User: A phenylalanine sits among the aliphatic side chains of a helix in my target, a DNA-binding response regulator of the OmpR family from Bacteroidota, possibly just one domain of it. The binder is a nanobody, and I number both chains sequentially, without an antibody scheme.

Target: MSKHRPDMVILDIMLPDGNGLDICNVLKRNIKTHDIPVMMMSANNHLNAVKAKCDAEDFINKPFDLNDFVNRVDKHLLN

Starting nanobody: QVQLQESGGGLVQPGGSLRLSCTASESLSSIAYIGWYRQISGKERELVARIIIGSDSIDYSDSVKGRFTITRDNTKNTVYLQMNSLKRGDTAVYYCNAIDDSGFIMFVIWGQGTQVTVSS

The two are predicted to dock like this:
């Protein structure tokens, strides 16, 4: 099976040129990409509002411990 | 986005050794994490060994501790898995996985896998 596109996307809400929620919603509304797991990252107290605005599979606050982050990613990749 | 190329799989006798390579298409400095996973036939894919690139923090699964060693060569953008004292139970397709930290968007990417067969 080809691996030329990502197996998971992790998005910061605070993008320099836009809003990561918009990217999440585009991915989840497109039949070719809606099954790619998405994790949203937020650097502040907006996490609950983010959960209400896109169908991402997981949400994490920054800063985060890298080992915990990798373990979360593994859960979405390994089932 | 980074792409990964695994190599080094093959057929080996029990007790033998192989070294797997996972070469990234970009500098390892843009990669937060590389992990080696395996899928034994009929089982789910499982973690074998992992390295967090920035800290060189390395973890091994209990089934491979003392036998497998993960190392890296930044000049070749490559992470290695040295597999010693191989057992028939190590027969699997081995995959590398990376988290590419390219700024505000991170991508998780698998390699295509390399077969390791330990057979008498």

How do they meet?

Model: The complexes are computer models, so structures and binding outcomes alike are predicted rather than measured. That phenylalanine is the target's F69. The binder's CDR3 reaches it while pairing backbone to backbone with the target strand from D7 to D12. CDR1, CDR2 and framework residues meet the helical stretch from L66 to L78. Each step makes substitutions in the incumbent, the best design so far, and is compared with it.

User: The binder's R50, in CDR2, lies against target V70 and hydrogen-bonds to N71. Its V108, in CDR3, pairs with the backbone of target D7 and M8 and contacts M8, V73 and L77. Briefly: R50->N + V108->G and binding?

Model: The pair is predicted to impair it. No reliable pose emerges. Asparagine shortens the reach and glycine removes a hydrophobic side chain, but this step cannot apportion the blame.

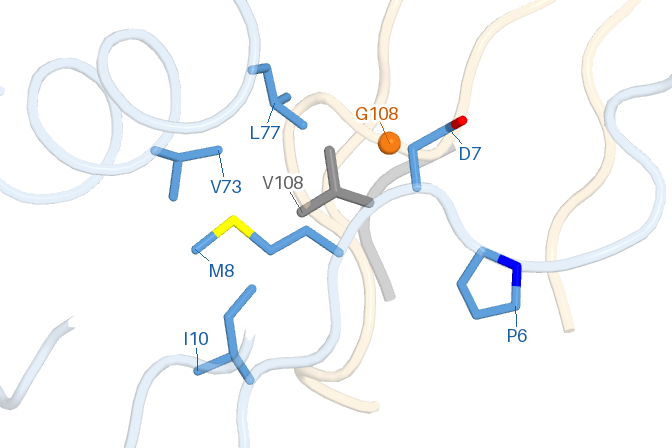
V108->G, laid onto the earlier design's pose near target M8, V73 and L77, with the old side chain gray, the new one orange and target residues blue. The close-ups each come from a single predicted structure, whose polar contacts are dashed; the text counts only contacts that most of the models share.

User: F107, in CDR3, rests on target P6 and V9. Does the F107->V variant still hold on as well?

Model: Yes, about as well in the prediction. Valine keeps P6 but loses V9, and binder I99, F104 and V108 lose target F69, L15 and V73 respectively. The ring seems dispensable, though the incumbent stays.

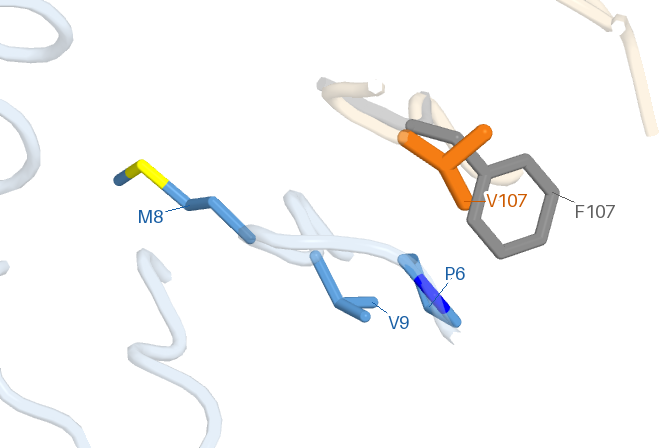
F107->V beside target P6, M8 and V9.

User: Neither A32 in CDR1 nor D56 in CDR2 touches the target steadily. Should A32->I + D56->G bind worse than the incumbent?

Model: No, it is expected to bind better and becomes the incumbent. I32 grazes target L66, G56 makes no lasting contact, and binder I99 slips off target F69. Added hydrophobic surface or a freer CDR2 might help, but neither substitution is tested alone.

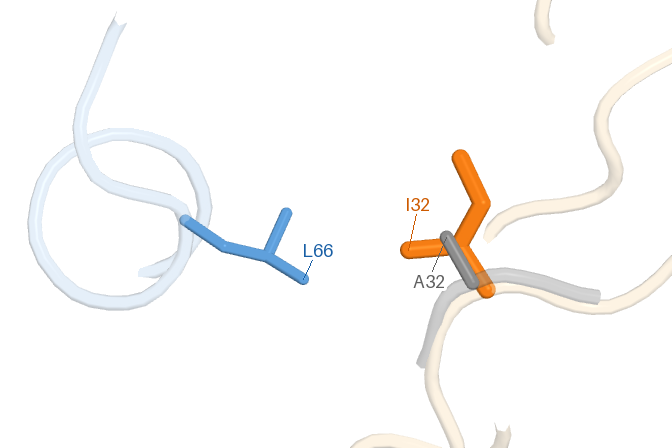
A32->I near target L66.

User: R50 still meets target V70 and N71, and V108 the strand plus V73 and L77. Does R50->H + V108->M sacrifice binding strength?

Model: Yes, a great deal of predicted strength. The model cannot place the binder with confidence. Histidine is shorter and mostly uncharged, while methionine lacks valine's strand-favoring branch; either could be responsible.

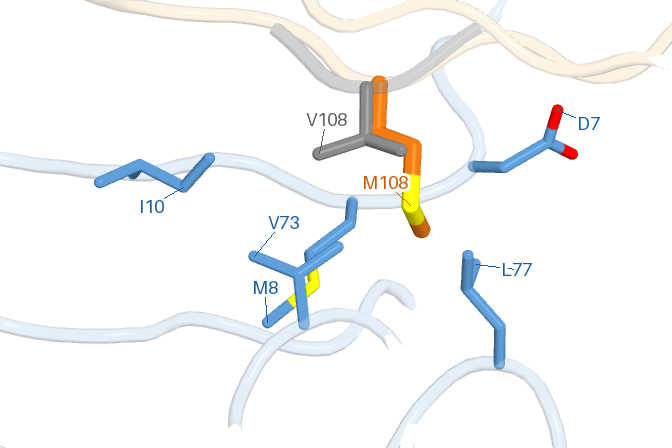
V108->M among target M8, V73 and L77.

User: M106, in CDR3, pairs with the backbone of target I10 and nestles against I10, M41 and F69. Does M106->L make a weaker binder?

Model: Yes, weaker by prediction, with an uncertain pose. Leucine is hydrophobic too, so this pocket may need methionine's slender, flexible shape.

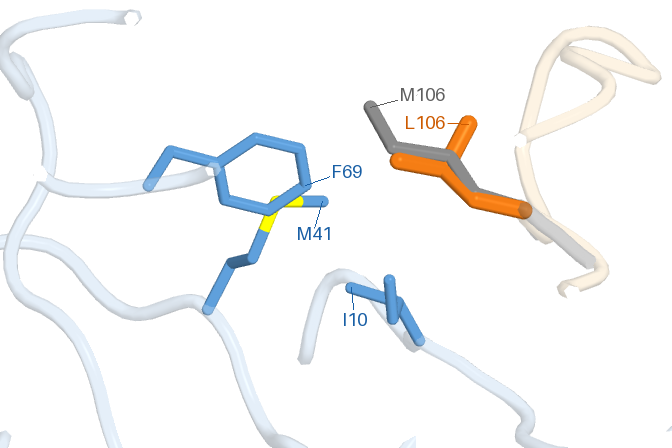
M106->L among target I10, M41 and F69.

User: F104, in CDR3, covers target L15 and P16. Would you estimate that F104->K strengthens, weakens or preserves binding?

Model: Roughly preserves it, by this estimate, and the incumbent stands. Lysine finds no steady partner, which suggests that the ring's contact with this target loop contributes little.

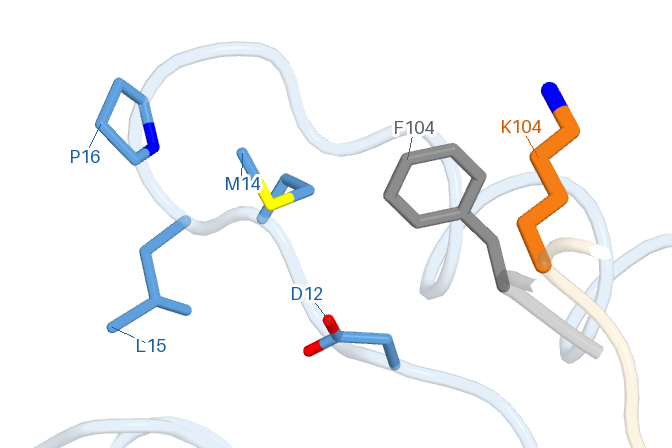
F104->K near target D12, M14, L15 and P16.

User: Take R50 by itself, with its contacts to target V70 and N71. Briefly: R50->N and binding?

Model: Severely impairs it, the prediction says. No dependable pose remains. Asparagine can form hydrogen bonds, but probably lacks the reach or charge needed here.

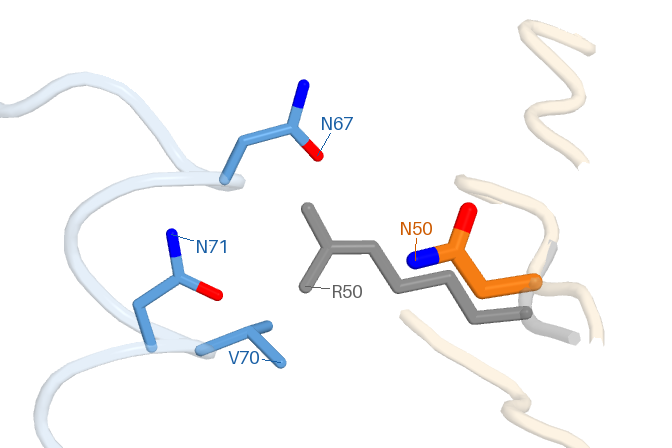
R50->N near target N67, V70 and N71.

User: I52, in CDR2, leans on target L66. Does I52->K hold on as well as before?

Model: No, it is modelled to hold on far less well, and its placement is unresolved. A charged tip is probably a poor replacement for branched hydrocarbon against a leucine.

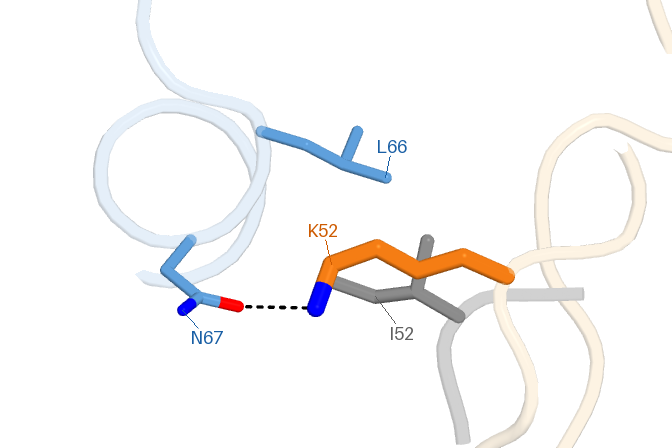
I52->K beside target L66 and N67.

User: I105, in CDR3, touches target L11, while R50 meets V70 and N71. Should R50->K + I105->W bind worse?

Model: Yes, far worse in the prediction, with no convincing pose. Tryptophan could crowd the paired strands, or lysine could be an inadequate substitute for arginine; this step alone cannot say which.

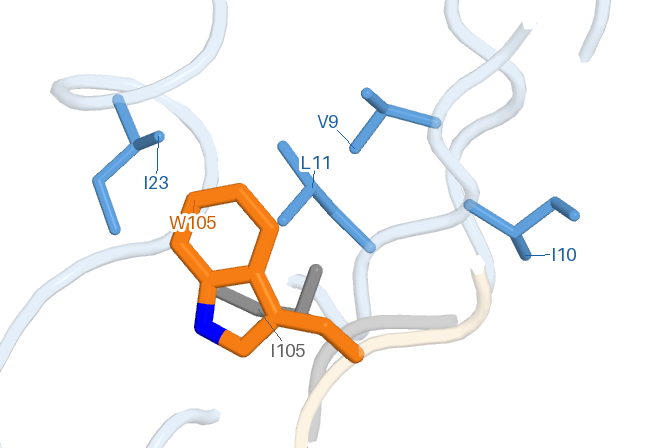
I105->W near target V9, L11 and I23.

User: Back to I52, against target L66. Does I52->V sacrifice strength?

Model: Yes, computed strength falls. Valine still reaches L66, and binder I99 even regains target F69, so the contacts alone don't explain it. Together with the lysine result, it suggests that both hydrophobicity and isoleucine's full size matter.

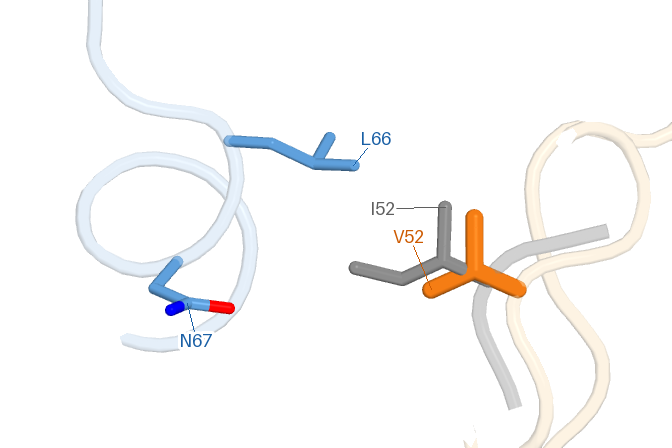
I52->V beside target L66 and N67.

User: Does R50->K alone, replacing the arginine at target V70 and N71, make a weaker binder?

Model: No, predicted binding is essentially unchanged, so the incumbent remains. Lysine keeps the N71 hydrogen bond while losing V70. A long, positive side chain seems sufficient, perhaps because acidic target D74 is close. This also points to I105->W as the likely problem in the earlier pair.

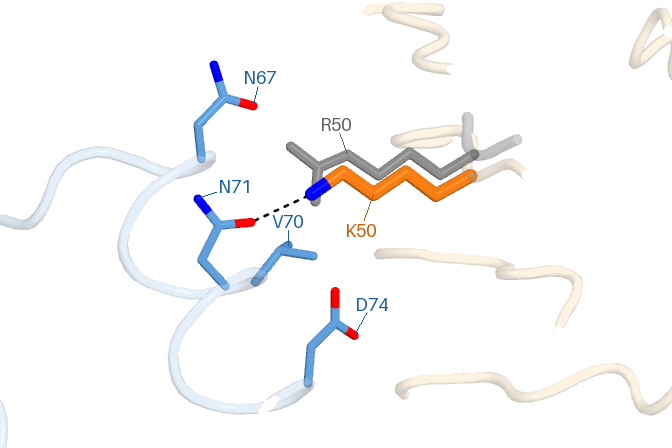
R50->K near target V70, N71 and D74.

User: In CDR3, N97 just brushes target L77, and F107 lies on P6 and V9. What is your estimate for N97->I + F107->R?

Model: It weakens binding, by this estimate, and leaves the pose in doubt. Arginine brings charge to a nonpolar patch, and isoleucine removes a polar group that may support the loop. Their effects cannot be separated.

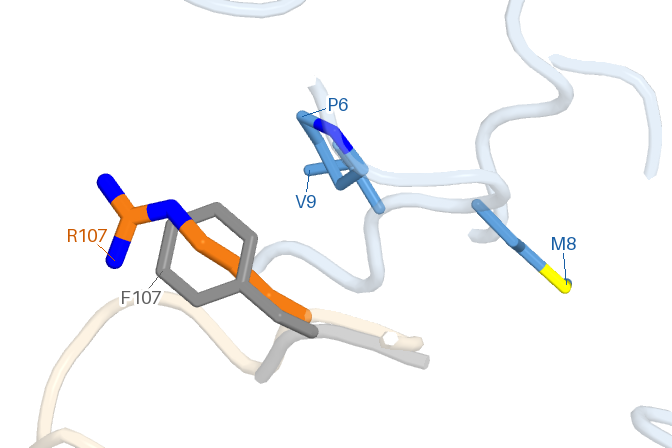
F107->R beside target P6, M8 and V9.

User: Briefly: R50->E, at the contact with target V70 and N71, and binding?

Model: A large predicted impairment, with no trustworthy pose. Glutamate may be repelled by target D74. That fits lysine being tolerated here while neutral asparagine is not.

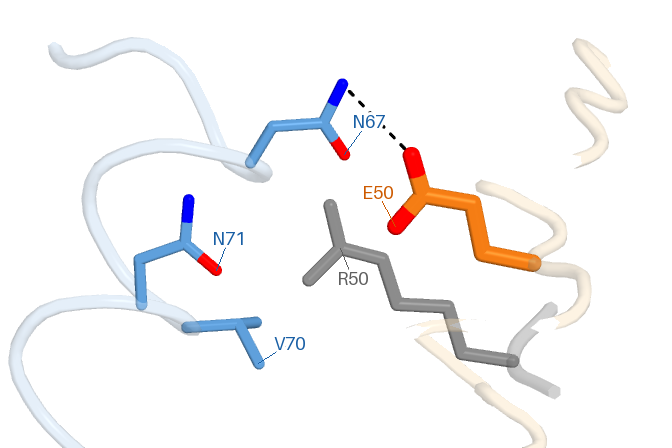
R50->E near target N67, V70 and N71.

User: V108 pairs with the target strand and sits among M8, V73 and L77. Does V108->K hold on as well?

Model: No, it is expected to hold on less well, and no clear binding arrangement appears. Burying a charge among those nonpolar side chains is probably costly.

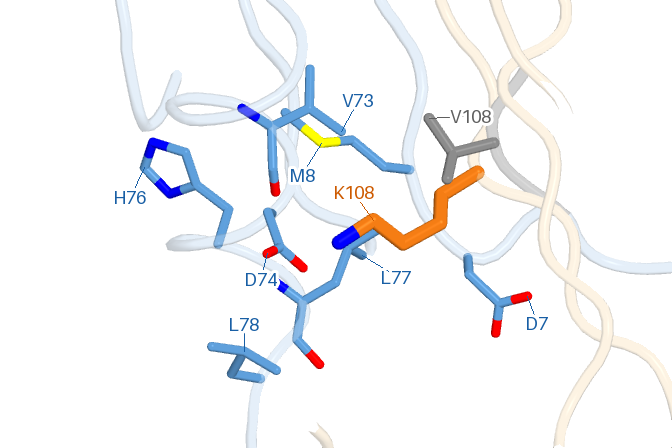
V108->K, laid onto the earlier design's pose near target M8, V73, D74 and L77.

User: M106 occupies the pocket of target I10, M41 and F69. Should M106->R bind worse?

Model: Yes, worse according to the model, which settles on no firm pose. Arginine is flexible but charged, and leucine is nonpolar but branched, so the pocket seems to want flexibility and hydrophobicity together.

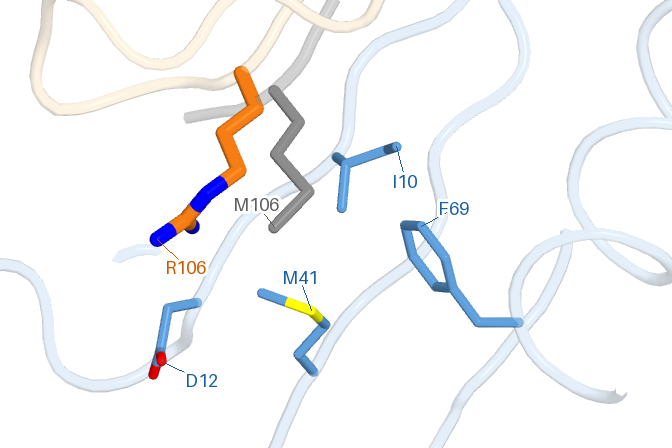
M106->R near target I10, D12, M41 and F69.

User: Y33, in CDR1, presses on target V70. Does Y33->V sacrifice strength?

Model: No, predicted strength improves greatly, making this the incumbent. Valine touches the same V70, so no new partner explains the gain. A compact side chain may simply sit against the helix more comfortably than a bulky ring.

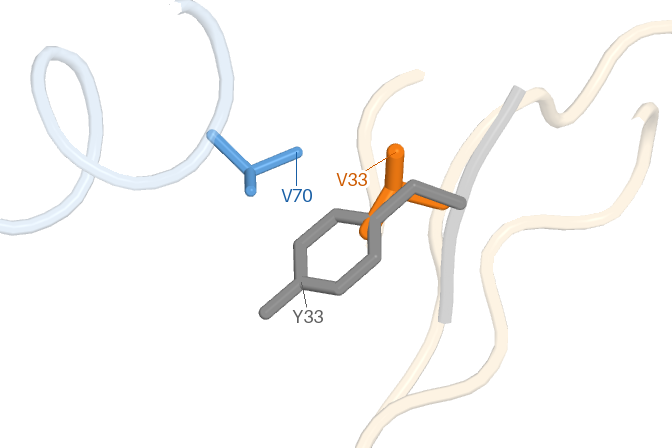
Y33->V against target V70.

User: N97 still skims target L77, and F107 contacts P6 and V9. Does N97->T + F107->Y make a weaker binder?

Model: Yes, much weaker in the prediction. Tyrosine keeps P6 and V9, but T97 has no steady contact, and binder V108 and I109 lose target V73 and P6 respectively. CDR3 may have shifted. Both unfavorable pairs at these positions replace N97, which casts suspicion on that change without isolating it.

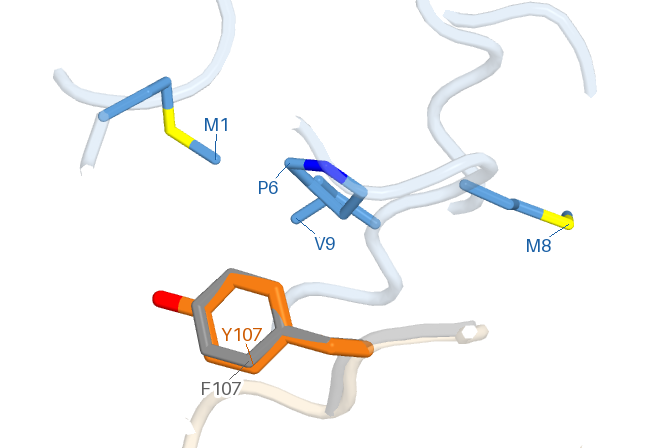
F107->Y near target M1, P6, M8 and V9.

User: I99, in CDR3, now touches target F69 and V73. Does I99->A strengthen, weaken or preserve binding?

Model: Weakens it, by this estimate. Alanine gives up V73 and scarcely reaches F69, although binder F104 gains target L15. The smaller side chain probably leaves a gap against the helix.

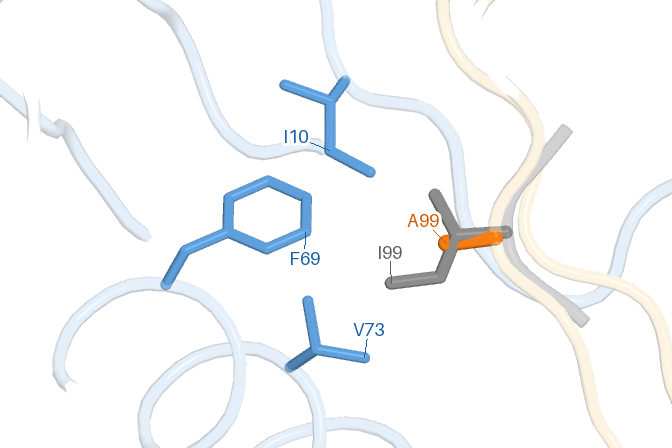
I99->A near target I10, F69 and V73.

User: S102, in CDR3, has no stable target contact. Briefly: S102->R and binding?

Model: It is predicted to improve it, and this variant becomes the incumbent. Arginine has no stable contact either. Binder F104 gains target L15, and I105 picks up V9 as F107 releases it. An indirect effect on the loop is plausible, but the contacts do not establish the cause.

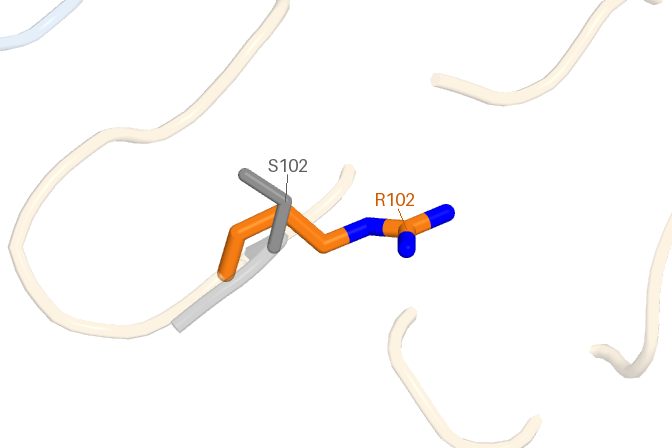
S102->R, with no target residue close enough to be drawn.

User: Which design comes out best, and what does this target want from a binder?

Model: The best carries A32->I + Y33->V + D56->G + S102->R. It is predicted to bind far better than the start, with a confidently modelled interface.

Final nanobody: QVQLQESGGGLVQPGGSLRLSCTASESLSSIIVIGWYRQISGKERELVARIIIGSGSIDYSDSVKGRFTITRDNTKNTVYLQMNSLKRGDTAVYYCNAIDDRGFIMFVIWGQGTQVTVSS

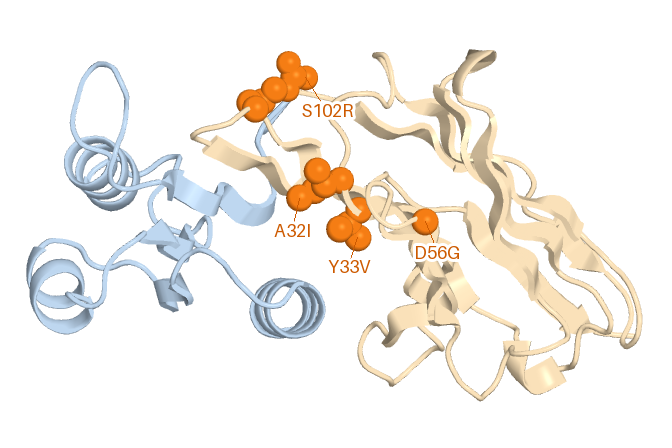
The whole final complex, with the target pale blue, the binder pale orange and side chains that differ from the start as orange spheres.

The predictions favor a CDR3 that pairs with the target strand and presents well-fitted hydrophobic side chains: flexible M106 against target I10, M41 and F69, compact V108 among M8, V73 and L77, and I105 on V9 and L11. Along the helical stretch, they favor binder I99 against target V73, I52 on L66 and a small valine at 33 on V70.

Binder position 50 appears to need length and positive charge; in the final model, R50 forms a salt bridge with target D74. Framework Y37 also hydrogen-bonds to D74 and, like W110, touches target L78, though neither framework residue is tested. Binder 104 tolerates lysine and 107 tolerates valine. Arginine at 102 and the I32 and G56 pair are favored with little or no direct contact.

The predictions argue against positive charge at binder 52, 106 or 108, asparagine or glutamate at 50, leucine at 106, and smaller side chains at 52 or 99. Tryptophan at 105 is probably worth avoiding too, as, less certainly, is replacing N97.